# Designing a minibinder against a head decoration protein

The target is the head decoration protein of an unclassified Stenotrophomonas.

Target sequence: ELVVLPAGQGVLPAGALLKADNTAAEDGAEAVKVLYGAVDTGDPGTSLPSKGTAVVRDAEVFGEMLSYGDATDDQKLLSALSLAESGIIVRWTKKPVASNAA

Starting binder: SLRDRHDEIEMRIRPGGDAGLHIQILRKLARLARDDPEVVRDINRIIREIRRGNLRAAVRIADRLARRERRRGRRRRIIIRIKIQ

The two are predicted to dock like this:
């Protein structure tokens, strides 16, 4: 599905997780889409939005191919379940384990 | 194998630790299982016991659910393993 990406988010890599408003879902809990290919949205101060393609439903993806940034294993798992609610099934070679941060 | 979508979620819970993310994960699992009221009820009981600090009770409920889900042989299985650290 075509998505309009707000400006000023920098380069969003392929596999980036997106919220419903097409901004990056950094903590995973609000992830509902997966960016198909990398998009340069520009540095902060850029005014023109960018267009990209995102997986939004009825799909299966490998978790090892997603771009999580600095997410913890708990956050990776939470994002996979959030994506599952949108109909995007994440499969893993090695599934993350939920652990207390402390 | 990689074919299972709802196969197993492992949680390691430290007594007295912050279980906030664990509870969020369990709530999403309950939403995914909303067509099965027995599973939803068990997940909600697990959440309640974690909030009360009754981690051994949460383990027992999760193990009972896992045994029941395995006997049913369904593709949409919810298996929760809780380990107390």

Every structure and outcome here is a computed prediction, untested by experiment.

## The first helix and the N-terminal segment

The first mutant carries Q24I, replacing a glutamine on the binder's first helix that rests against target L78. Basically, Q24I pushes predicted binding nowhere, and the starting design remains the current lead. The mutant cannot be placed reliably on the target, so the isoleucine's contacts are unknown.

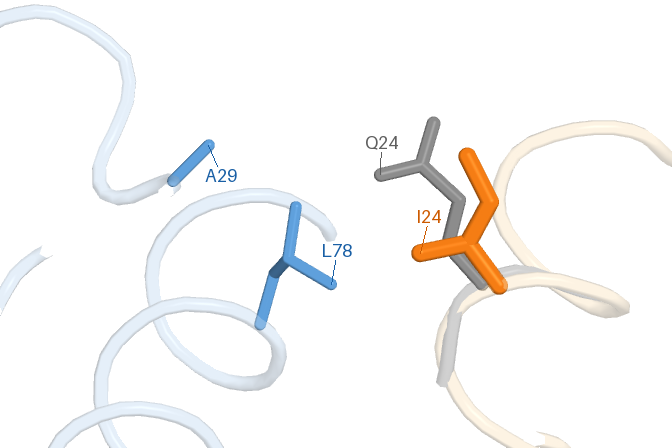
Q24I near target A29 and L78, with the old side chain in gray, the new one in orange and target residues in blue. Each close-up shows one of several predicted models, with close polar atoms joined by dashes; the description keeps to bonds found in a majority of the models.

The next mutant combines L2I, D7L and E8R. Binder L2, in the opening loop, grazes target F62, R91, W92 and T93. On the first strand, D7 brushes target K95, and E8 makes a backbone hydrogen bond to it. Summary for these mutations: a predicted setback, so none is kept. The bound arrangement is uncertain, though removing acids and adding a positive charge near a lysine may be unfavorable.

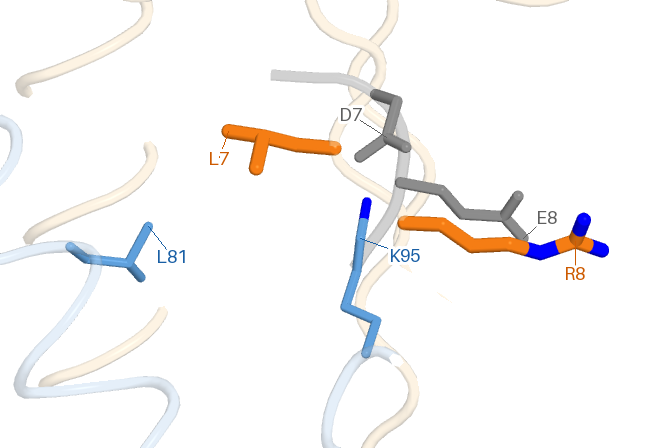
E8R and D7L, with target L81 and K95.

R5K exchanges one basic residue for another at a loop position with no lasting target contact. The R5K variant is predicted to bind the target about as well, and it is set aside. The lysine finds no steady partner either, and a new backbone hydrogen bond from binder R14 to target N100 brings no evident benefit.

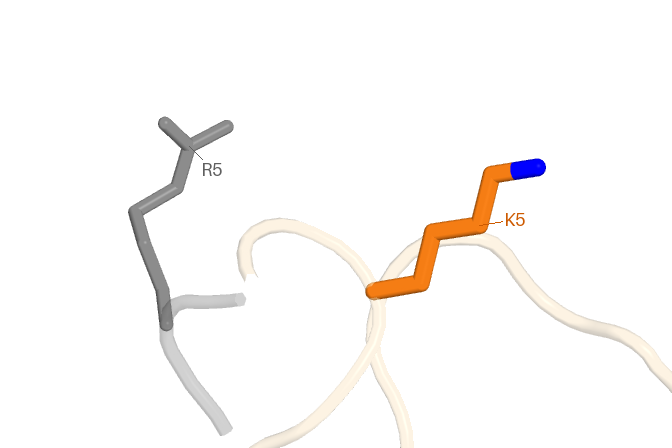
R5K, with the old binder overlaid on the new pose and no target residue near enough to draw.

L2D and E8V alter the loop leucine that skims the patch around target R91 and the glutamate bonded to target K95. This variant, modelled against the target: no change in affinity, and no change of lead. D2 brushes only target R91, while V8 keeps the bond to target K95, plausibly because a backbone bond needs no particular side chain.

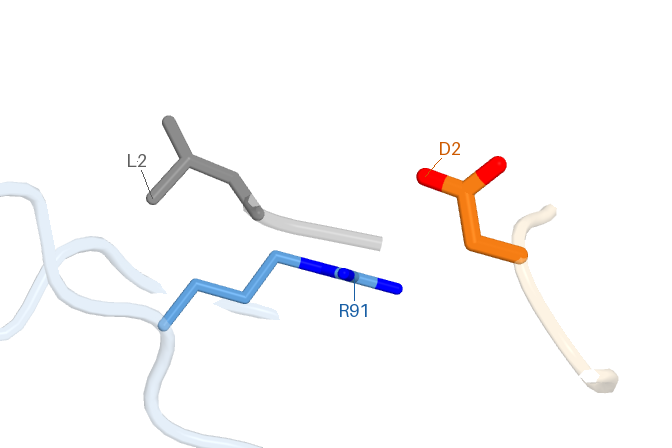
L2D near target R91, with the old binder overlaid on the new pose.

## Around the target's tail and helical face

E8D shortens that same glutamate, and H22I replaces a helix histidine lying against A98, S99 and N100 in the target's C-terminal tail. Per the model, the pair probably boosts affinity for the target, and this mutant becomes the current lead.

D8 keeps the bond to target K95, and I22 covers target A98 and S99. Binder M11 now meets target A98, while R14 touches target A101 and bonds to target N100 as D18 lets go. A compact hydrophobic residue at position 22 may help seat the tail, but the two mutations' contributions cannot be separated.

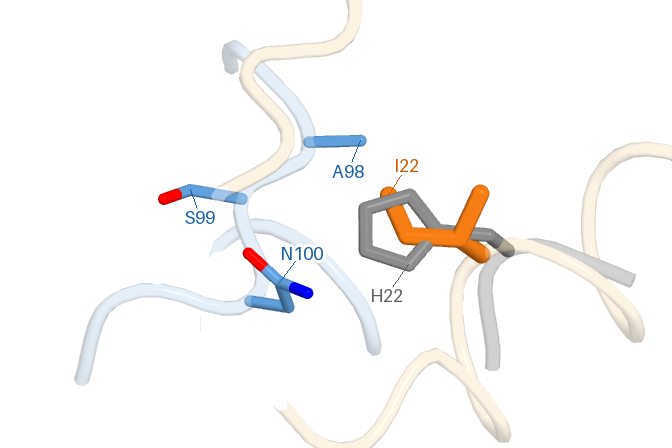
H22I beside target A98, S99 and N100.

L2F, R12P and R31Q come together. In the current lead, L2 grazes target R91, and helix residue R31 forms a salt bridge with target E85. Strand residue R12 leans on target V97 and pairs its backbone with those of target A98 and N100. These mutations, applied to this binder, yield a far looser predicted binder of the target, and they are dropped. No dependable pose emerges. Proline is a natural suspect, since it lacks the amide hydrogen used in strand pairing, although glutamine also removes the charge behind the salt bridge.

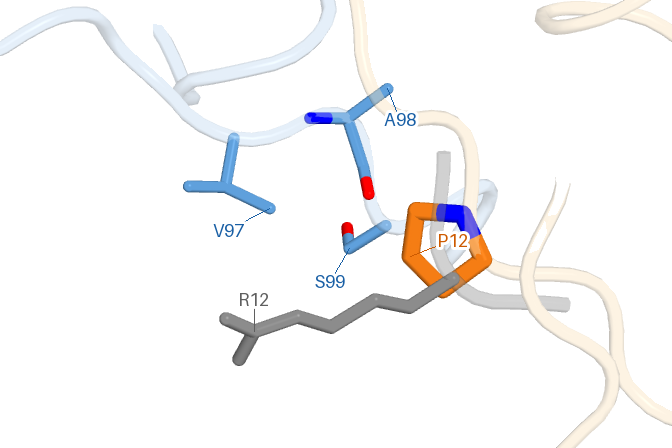
R12P, with target V97, A98 and S99.

I13L changes a strand isoleucine that only skims target N100. Basically, I13L pushes predicted binding upward, and it joins E8D and H22I in the current lead. L13 sits more fully against target N100, while binder H6 loses contact with target L81. Leucine has the same volume as isoleucine but branches farther from the backbone, so the gain probably comes from shape.

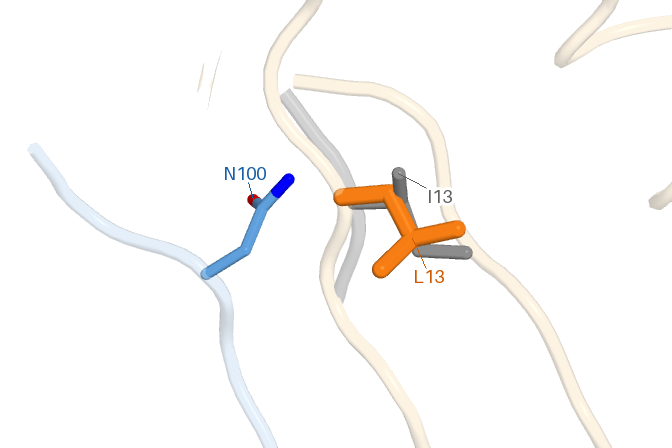
I13L next to target N100.

The following mutant has L13F, I25L and L32T. L13 contacts target N100, while the two helix residues face the target's helical surface: I25 meets its D74, L78 and L81, and L32 meets its L81, A84 and E85. Summary for this trio: a large predicted setback, leaving the current lead in place. Without a trustworthy pose, any reason is conjecture. Phenylalanine may crowd the tail, leucine may fit differently at 25, and threonine offers less hydrophobic surface at 32.

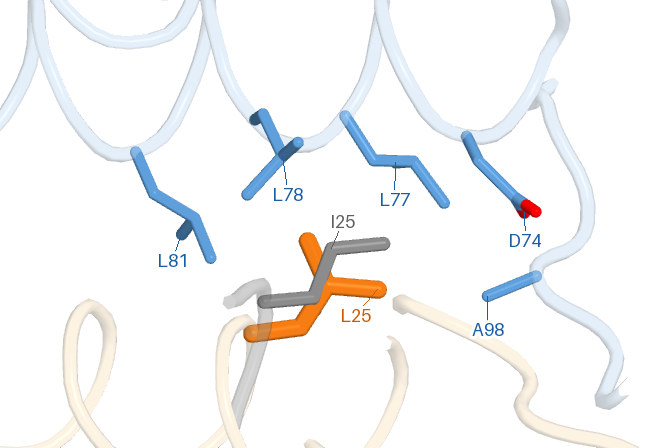
I25L among target D74, L77, L78, L81 and A98.

R12N, A19F and R74A follow. Binder R12 lies on target V97 and pairs with the tail, loop residue A19 brushes target N100, and loop residue R74 has no steady partner. The triple variant is expected to bind the target about as well, and it is not adopted. N12 gives up target V97 but preserves the backbone pairing, and F19 settles against target N100. This suggests that the backbone matters more than the side chain at position 12, which also fits the proline mutant.

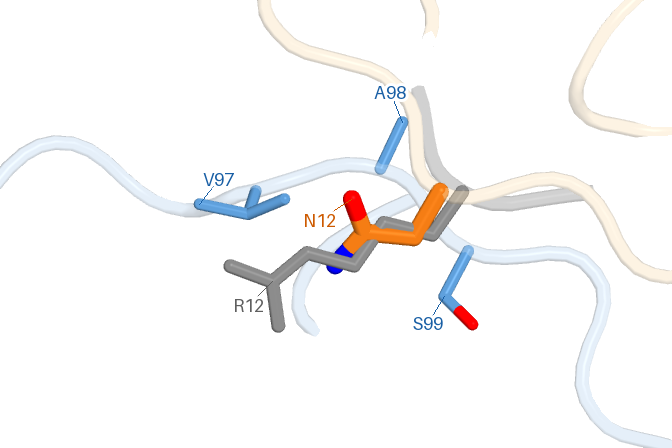
R12N, with target V97, A98 and S99.

D7E lengthens the strand aspartate that lightly touches target K95. Variant D7E, modelled against the target: no change in affinity, so the current lead keeps D7. The glutamate reaches target L81, showing that an added contact need not improve a prediction.

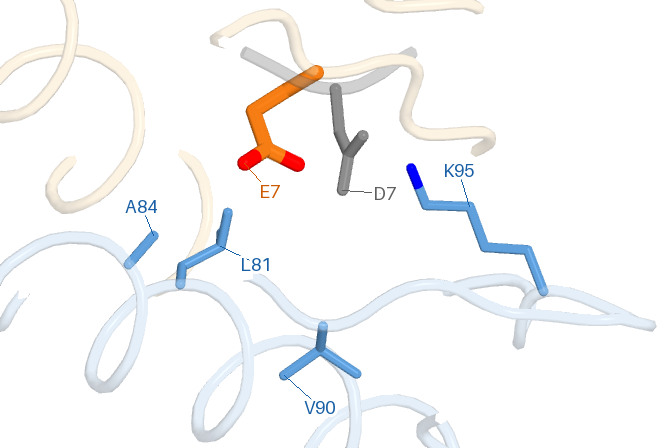
D7E, with target L81, A84, V90 and K95.

## The flanking loops, the strand and the helix

Another mutant combines R5Y, R12N and Q24R. Binder R5 has no stable contact, R12 holds target V97 and the tail's backbone, and Q24 rests on target L78. Per the model, this combination probably boosts affinity for the target, and all three mutations enter the current lead.

Y5 lies against target A84 and I89. R24 retains target L78 and adds a salt bridge to target D27, while N12 keeps only the backbone pairing. Elsewhere, D7 forms a salt bridge with target K95, I9 meets target L81, and K28 reaches target A29. Because R12N appeared earlier in a neutral mutant, the aromatic contact and the new charge pairs are the likelier sources of the gain, though none is tested alone.

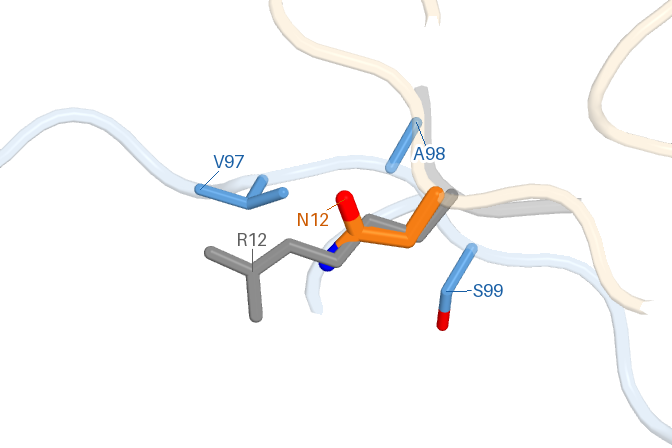
R12N alongside target V97, A98 and S99.

L13A trims a leucine that now only grazes target N100, and D18E extends a loop aspartate whose backbone bonds to that of target A101. The pair, applied to this binder, yields a much looser binder in the prediction and is discarded. Both positions keep their contacts, but I9 loses target L81 and I22 loses target A98. L13 may therefore brace the binder's surface more than it grips the target, although D18E could share the responsibility.

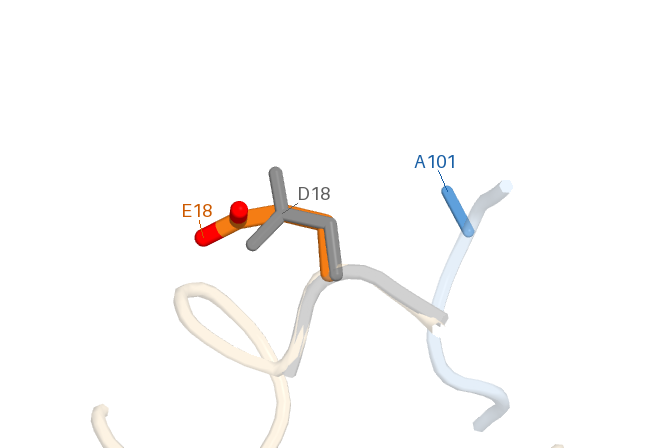
D18E beside target A101.

Y5S removes the ring lying on target A84 and I89, while L29F enlarges a helix leucine that contacts target L81. Basically, the two push predicted binding downward, and neither is retained. S5 touches target A80 and V90 instead, pairing with the latter's backbone, and F29 only skims target L81. Binder L2, D8 and L13 gain contacts with target R91, K95 and N100, respectively, but I9 loses target L81 and M11 loses target A98. The additions apparently do not repay the lost hydrophobic packing.

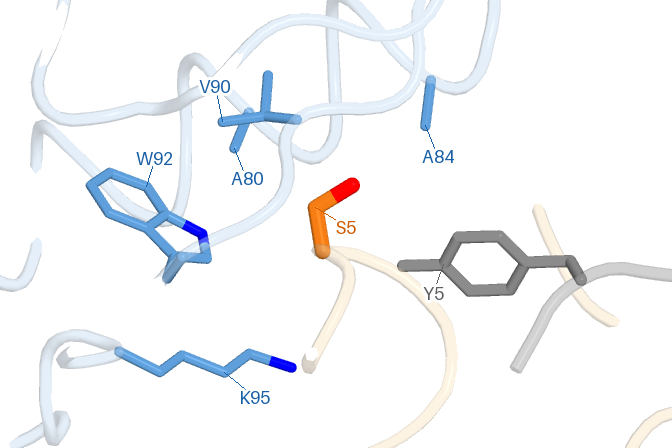
Y5S with target A80, A84, V90, W92 and K95, the old binder overlaid on the new pose.

L2H changes a leucine now brushing target A84. With it comes K28G, removing a helix lysine that lies across target A29, L81 and S82 and forms a salt bridge with target E85. Summary for L2H with K28G: a neutral change in the model, so the current lead stands. H2 has no lasting partner, and G28 scarcely reaches target L81. The contacts do not explain why so much can be lost without penalty.

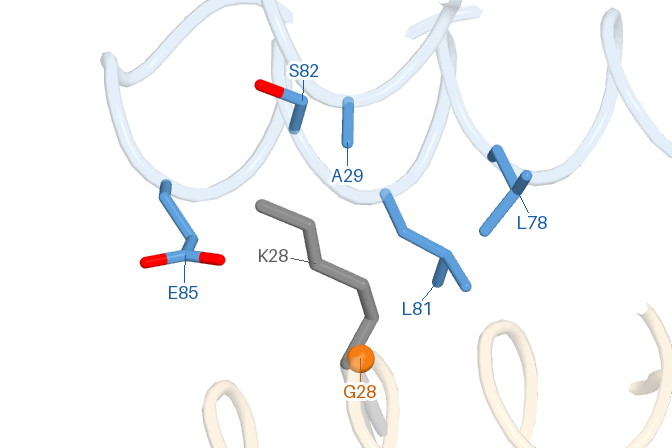
K28G, with target A29, L78, L81, S82 and E85.

L13T, R14F and L29W alter the leucine skimming target N100, the loop arginine hydrogen-bonded to that same residue, and the leucine on target L81. This variant is predicted to bind the target far worse, and it is rejected. Its placement is unreliable. Still, earlier mutants lacking leucine at 13 or 29 also fare less well, so a poor fit at either is plausible.

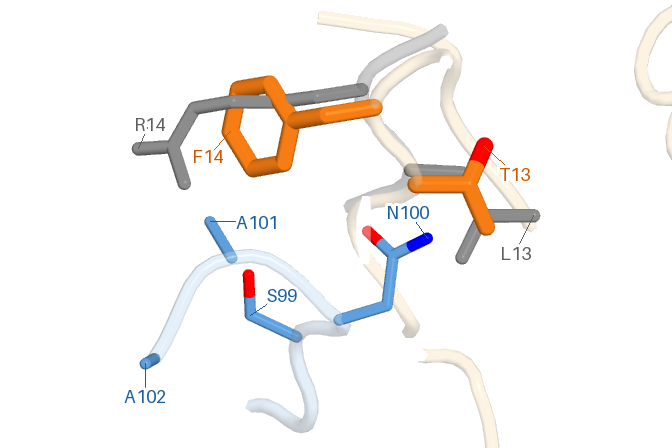
R14F and L13T near target S99, N100, A101 and A102.

R14W alone replaces the arginine that bonds to target N100 through both backbone and side chain. Variant R14W, modelled against the target: no change in affinity, and the current lead keeps R14. W14 preserves the backbone bond and trades the other for packing against target N100 and A101. Since a large aromatic is tolerated here, the preceding loss more likely arises at position 13 or 29.

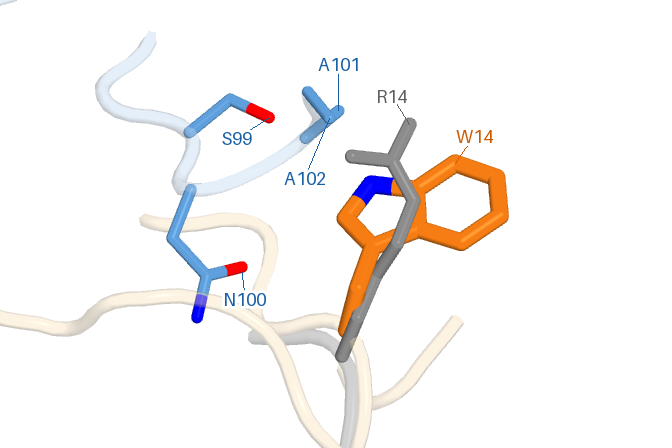
R14W near target S99, N100, A101 and A102.

## The interface as a whole

The best design carries R5Y, E8D, R12N, I13L, H22I and Q24R. It is predicted to bind far better than the start, with a confidently modelled interface.

Final binder: SLRDYHDDIEMNLRPGGDAGLIIRILRKLARLARDDPEVVRDINRIIREIRRGNLRAAVRIADRLARRERRRGRRRRIIIRIKIQ

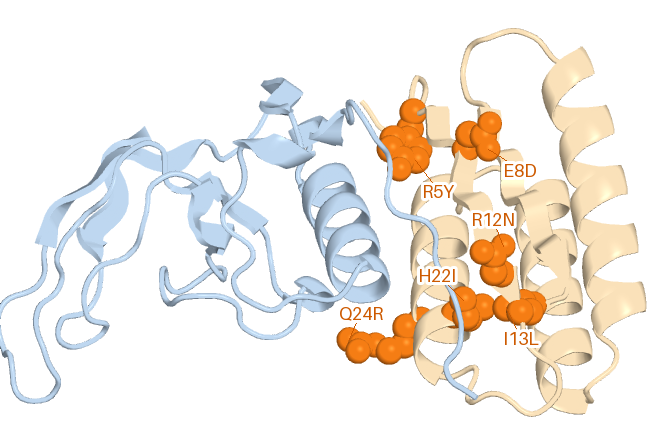
The final complex, with the target in pale blue, the binder in pale orange and side chains that differ from the start as orange spheres.

The predictions favor a binder that pairs with the target's tail while covering its helical face. Binder positions 10, 12, 14 and 18 hold the tail largely through backbone hydrogen bonds, leaving some freedom of side chain at 12 and 14. Leucine is preferred at 13, the only gain traced to a single mutation, and isoleucine suits 22.

On the helical face, the favored design sets hydrophobic I9, L21, I25, L29 and L32 against the surface around target L78 and L81. At the edges, Y5 covers target A84 and I89, while D7, R24 and R31 complement the charges of target K95, D27 and E85. Binder K28 appears dispensable despite its contacts.

The predictions argue against proline at 12, small or aromatic residues at 13, bulky rings at 29, small polar residues at 5 and 32, and swapping the acids at 7 and 8 for a net positive charge. Each of these cautions is an inference from mutants carrying several mutations.